The binder covers a patch of a high-potential iron-sulfur protein from Comamonadaceae, made of a short helical stretch and neighboring loops that mix small and hydrophobic side chains with polar groups. The binder is a nanobody, and residues are numbered sequentially along each chain, not by an antibody scheme.

Target sequence: MVDEKEPQAVTLSYVSDASRVDKTKFPAYAAGSRCSTCALYQGAPSDASGPCPLFQGKRVAASGWCSAWAKKA

Starting nanobody: QVQLQESGGGLVQAGGSLRLSCAASGNIFSNYNLGWYRQAPGKEREFVAGIIRGRLFYADSVKGRFTISRDNAKNTVYLQMNSLKPEDTAVYYCAANDIRTGELYWGQGTQVTVSS

All structures here are computed, and every verdict on binding is a prediction from a modeled interface, not a measurement.

At the start, the nanobody's framework residues Y37, F47 and W106 cover the target's L40, P53 and L54, while E44 and R45 meet its Q42. CDR2 lies against the helix carrying target Q8, T11 and L12. CDR3 runs beside target A70 and K71, with binder E103 forming a salt bridge to that lysine. Each variant is built on, and compared with, the best design so far, called the template. Substitutions are always in the binder.

Q: Does N33S+I99V make the binder less effective against the target?

A: Yes, it is predicted to be less effective. In the template, N33 of CDR1 only grazes target S67 and A68, and I99 of CDR3 has no consistent contact. Both side chains shrink, and the variant cannot be placed reliably on the target. Such sparse contacts do not explain the loss.

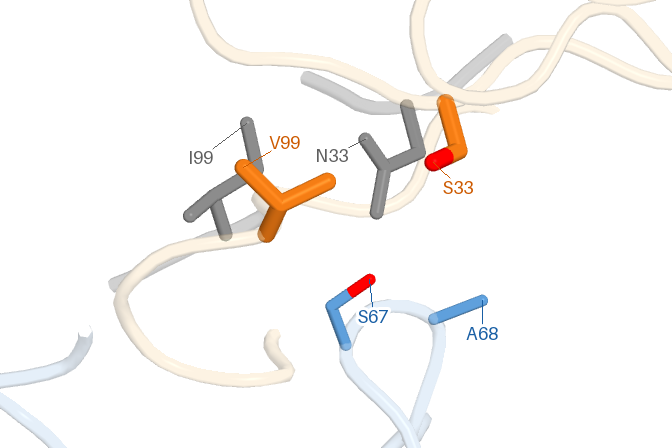
N33S+I99V near target S67 and A68, with old side chains gray, new ones orange and target residues blue. Only one of the repeated predictions is pictured each time, with dashes for its possible hydrogen bonds; the text follows the consensus of the predictions, so the two can differ.

Q: After R55N+G102D, does binding go down?

A: Yes, predicted binding goes down. R55 of CDR2 rests against target T11, and G102 of CDR3 forms a backbone-to-backbone hydrogen bond with target K71. The variant has no dependable binding mode. Removing a long positive side chain or adding a negative one could be responsible, but their effects cannot be separated.

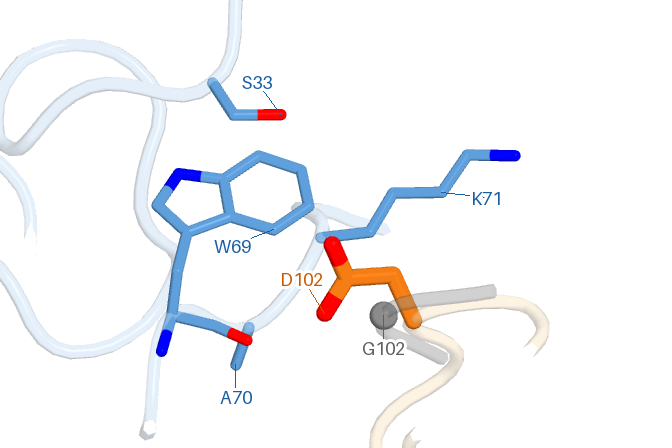
G102D, overlaid on the template's pose, with target S33, W69, A70 and K71.

Q: Were the binder to carry I52F+I99L, how would it fare against the template?

A: Likely worse, according to the prediction. I52 of CDR2 sits against target L12 and A68, whereas position 99 has no stable contact to lose. The variant's position on the target is uncertain. A rigid ring may be too bulky at 52, although I99L could also contribute.

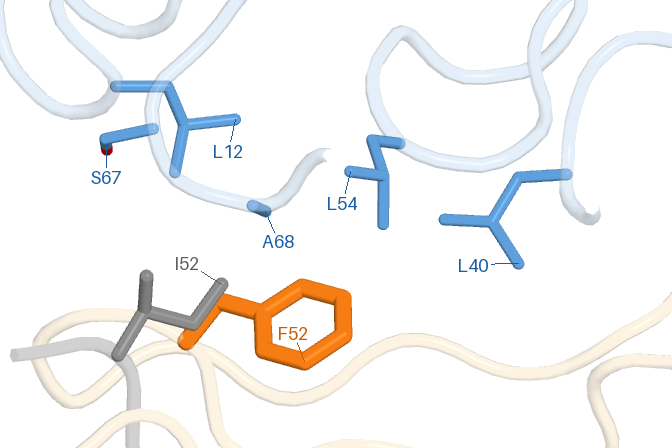
I52F with target L12, L40, L54, S67 and A68.

Q: If F57Y were made, would binding suffer?

A: Yes, it is expected to suffer. F57 of CDR2 lies across Q8, T11 and L12 of the target helix. Tyrosine adds only a hydroxyl, yet no convincing complex emerges. There may be little room for a longer ring system, or no partner for its polar tip.

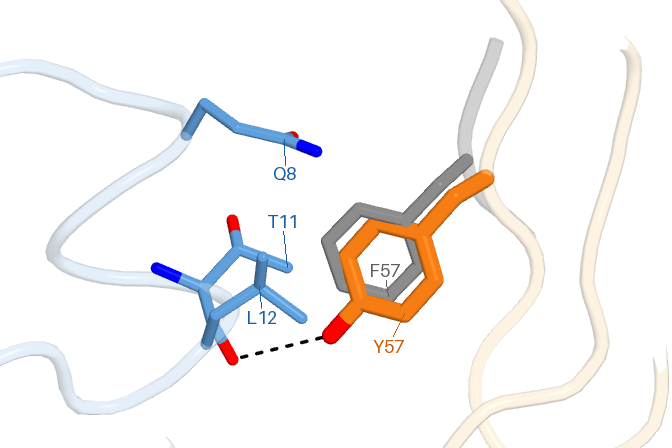
F57Y beside target Q8, T11 and L12.

Q: Should L104G go into an affinity-maturation round?

A: No, it is predicted to undermine binding. L104 of CDR3 leans on target A70, and without that side chain the binder finds no well-defined placement. Glycine probably removes useful packing and may also loosen the loop.

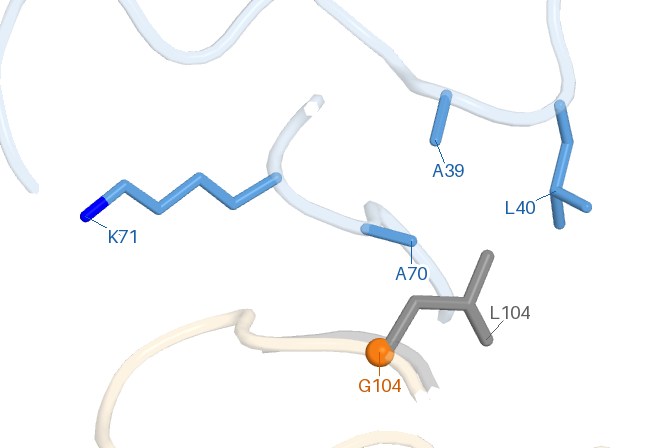
L104G, overlaid on the template's pose, with target A39, L40, A70 and K71.

Q: Does N97L leave affinity intact?

A: No, predicted affinity drops. N97 of CDR3 also contacts target A70. Leucine might seem a natural neighbor for alanine, but the modeled complex becomes unreliable. The position may need something compact and polar.

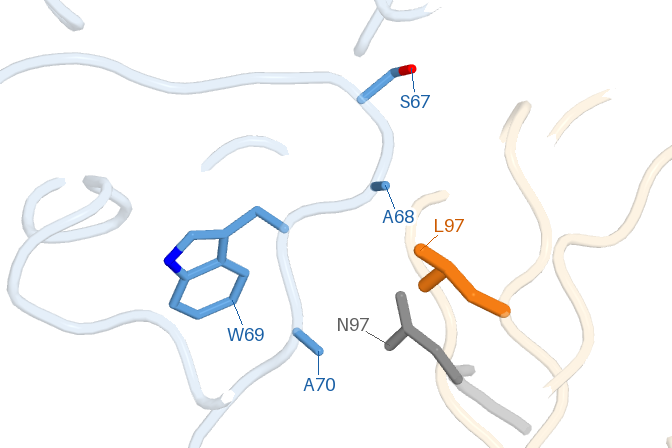
N97L with target S67, A68, W69 and A70.

Q: Does N97R make the binder less effective?

A: Yes, less effective in the model. The asparagine against target A70 gives way to a long, charged side chain, and again no trustworthy pose results. Together with the leucine variant, this suggests limited space at 97. The template remains the starting design.

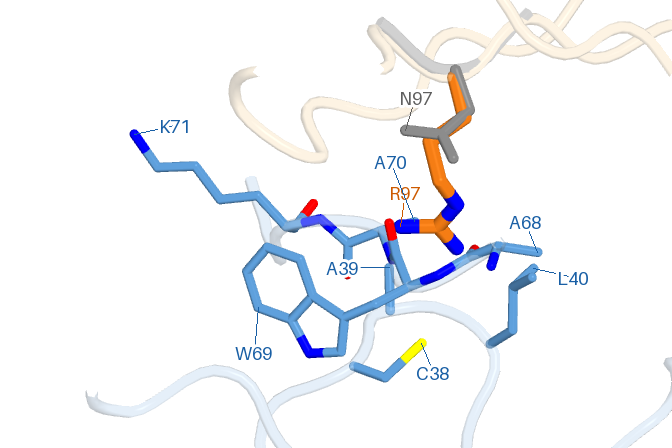
N97R, overlaid on the template's pose, with target residues including L40, A68, W69 and A70.

Q: With R55G+L104Q, does binding fall?

A: No, predicted binding stays about level, though the binder adopts a different pose. Position 55 loses its contact with target T11. Where leucine touched target A70, Q104 lies against W69 and A70 and hydrogen-bonds to the backbone of W69 and K71. The new bonds may offset the loss, but the shifted pose makes that uncertain. Neither substitution is kept.

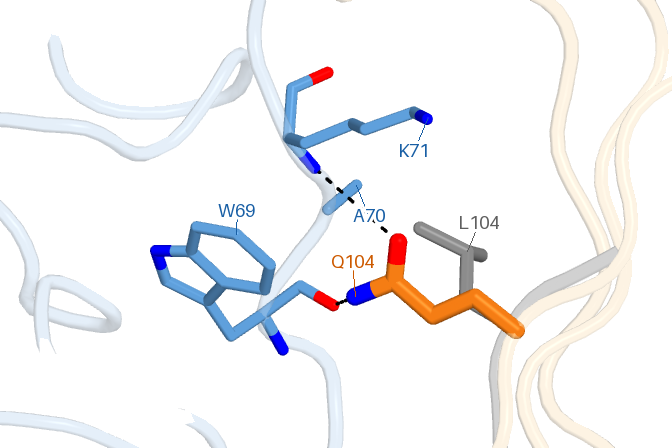
L104Q with target W69, A70 and K71, the old binder overlaid on the new pose.

Q: How would a binder carrying F57I compare with the template?

A: It is predicted to do better. Phenylalanine touched target Q8, T11 and L12, while isoleucine here touches only T11. Elsewhere, binder R53 gains a hydrogen bond to the backbone of target S67. A smaller hydrophobic side chain may let CDR2 settle more comfortably, which would also fit the setback with tyrosine. F57I joins the template.

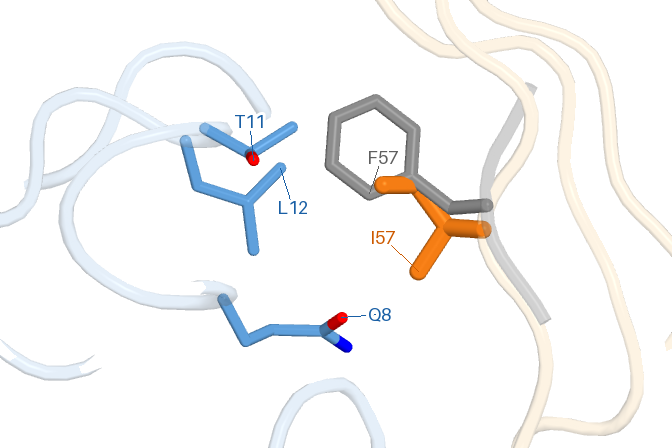
F57I beside target Q8, T11 and L12.

Q: Would binding suffer with R53N+G102R?

A: No, predicted binding improves greatly. In CDR2, R53 touched target F26 and S67 and bonded to the S67 backbone; the shorter N53 gives up F26 but still hydrogen-bonds to S67. In CDR3, R102 keeps glycine's backbone bond to target K71, lies along W69, and adds hydrogen bonds to the backbone of S67 and W69.

Arginine suits such a site because its long stem can rest on a tryptophan while its tip donates hydrogen bonds to carbonyls. The gain belongs to the pair, however, and both substitutions are carried forward.

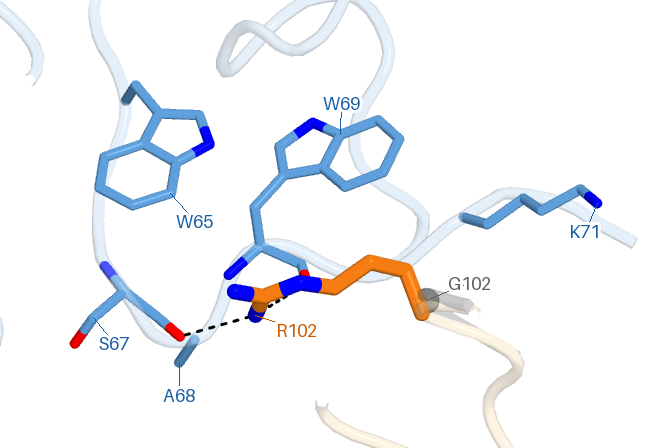
G102R with target W65, S67, A68, W69 and K71.

Q: Does R102F belong in an affinity-maturation round?

A: No, it appears to weaken modeled binding. Phenylalanine preserves the backbone bond to target K71 and the contact with W69, and also reaches A28. Its ring cannot make arginine's hydrogen bonds to the S67 and W69 backbone, which suggests that those bonds matter more than added packing.

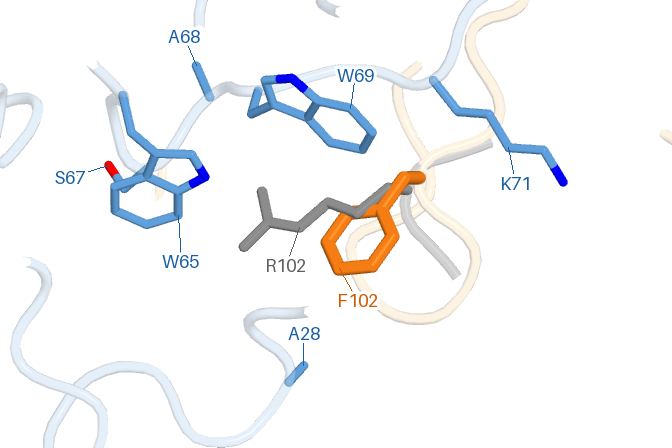
R102F with target A28, W65, S67, A68, W69 and K71.

Q: Is affinity unchanged by A59H?

A: No, predicted affinity increases. A59 of CDR2 simply touches target Q56. Histidine keeps that contact and adds a hydrogen bond, and the neighboring framework residue D60 gains its own hydrogen bond to Q56. A glutamine amide can both donate and accept, so polar partners plausibly suit it. A59H enters the template.

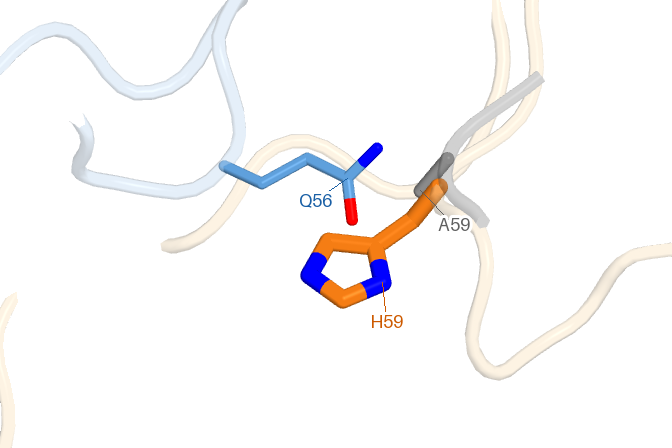
A59H beside target Q56.

Q: Does N97S reduce the binder's effectiveness?

A: No, it is predicted to be about equally effective. Serine only brushes target A70, where asparagine made firmer contact. Since leucine and arginine both fared worse, staying small and polar seems more important than close packing here. The template keeps N97.

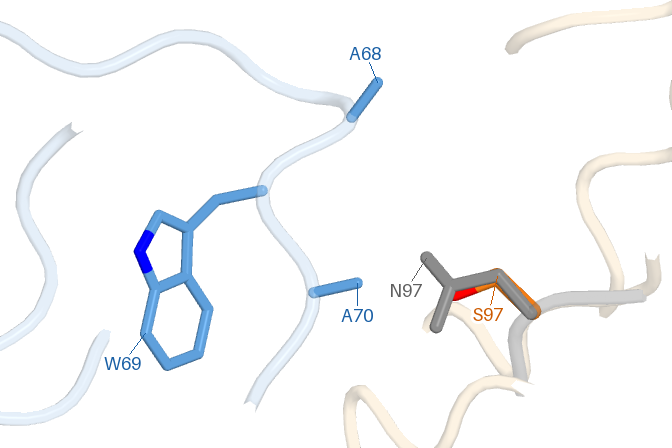
N97S with target A68, W69 and A70.

Q: After H59R, does binding decline?

A: No, it stays roughly level in the prediction. Arginine still lies against target Q56 but lacks histidine's hydrogen bond. That bond therefore looks dispensable, at least when another sizable polar side chain covers the glutamine. H59 stays.

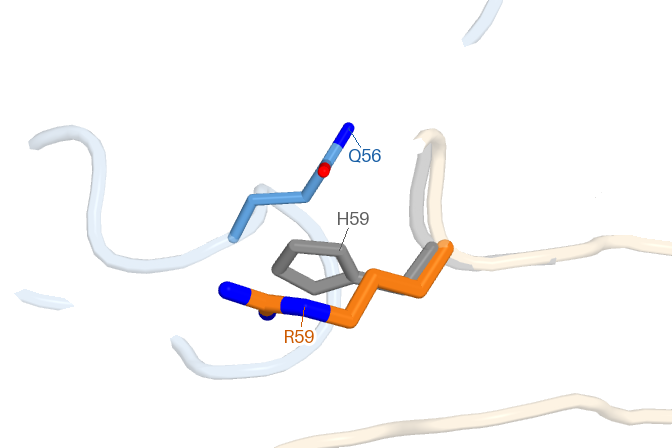
H59R beside target Q56.

Q: Were the binder to carry H59P, how would it fare?

A: It is expected to fare worse than the template. Proline also touches target Q56 without a hydrogen bond, but this time binder D60 loses its hold on Q56, including its backbone hydrogen bond. Proline's constrained backbone probably displaces its neighbor, which would explain why it costs more than arginine. It is not adopted.

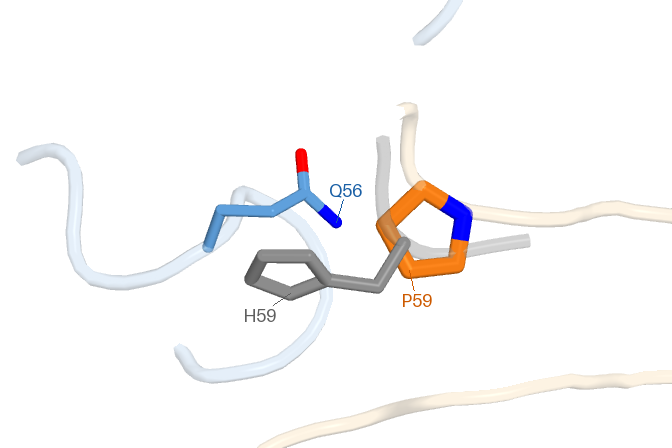
H59P beside target Q56.

Q: If R102Y were made, would binding suffer?

A: Yes, the model says it would. Tyrosine retains the backbone bond to target K71, contacts A28, W69 and K71, and hydrogen-bonds to the backbone of A28 and Y29. Arginine's bonds to S67 and W69 disappear, as does binder N97's contact with target A70. Hydrogen bonds to another loop apparently do not compensate, so R102 remains.

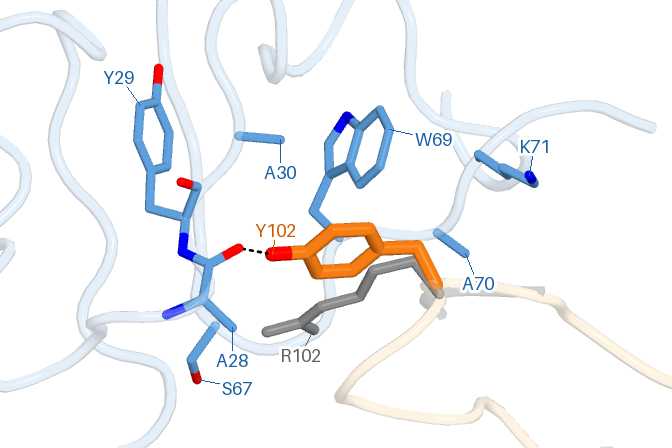
R102Y with target residues including A28, Y29, S67, W69 and K71.

Q: Should I52S+I57Y go into an affinity-maturation round?

A: No, it is predicted to undermine binding severely. In the template, I52 touches target L12, and I57 now touches both T11 and L12. The variant has no credible docked arrangement. Serine removes hydrophobic bulk while tyrosine restores a large ring, so together they probably spoil the fit against the helix, in unknown shares.

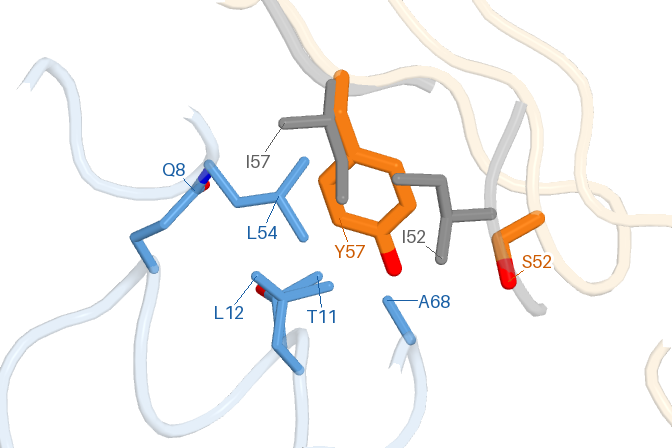
I52S+I57Y, overlaid on the template's pose, with target Q8, T11, L12, L54 and A68.

The best design overall carries R53N+F57I+A59H+G102R. It is predicted to bind far better than the starting nanobody, and its interface is modeled with confidence.

Final nanobody: QVQLQESGGGLVQAGGSLRLSCAASGNIFSNYNLGWYRQAPGKEREFVAGIINGRLIYHDSVKGRFTISRDNAKNTVYLQMNSLKPEDTAVYYCAANDIRTRELYWGQGTQVTVSS

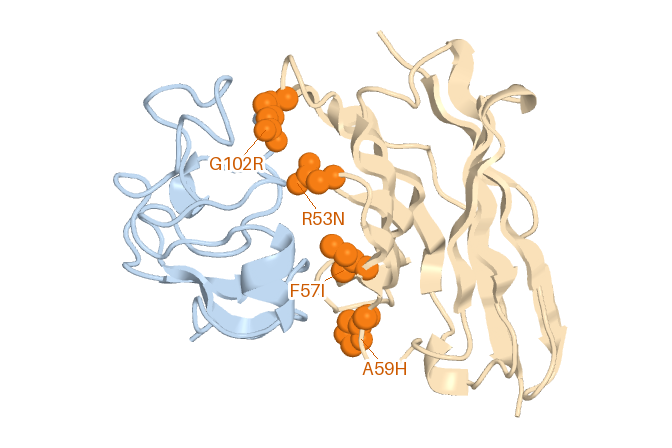
The whole final complex, with the target pale blue, the binder pale orange and side chains that differ from the start as orange spheres.

What does this target want from a binder? Against its helix at T11 and L12, the predictions favor medium-sized hydrophobic side chains, with isoleucine at binder positions 52 and 57. Along its S67 to K71 loop, they favor hydrogen bonding: binder N53 meets S67, R102 reaches the backbone while covering W69, and E103 pairs with K71. Beside target A70, they favor a small polar residue at 97 and a substantial side chain, such as leucine, at 104. At target Q56, they favor histidine or arginine at 59, with D60 free to engage.

The framework contacts with target L40, Q42, P53 and L54 are present in both the starting and final designs, though no variant tests those framework positions. The predictions argue against aromatic rings at 57, phenylalanine or tyrosine in place of R102, leucine or arginine at 97, glycine at 104 and proline at 59. Replacing I52 also looks risky, although it is only ever changed alongside another residue.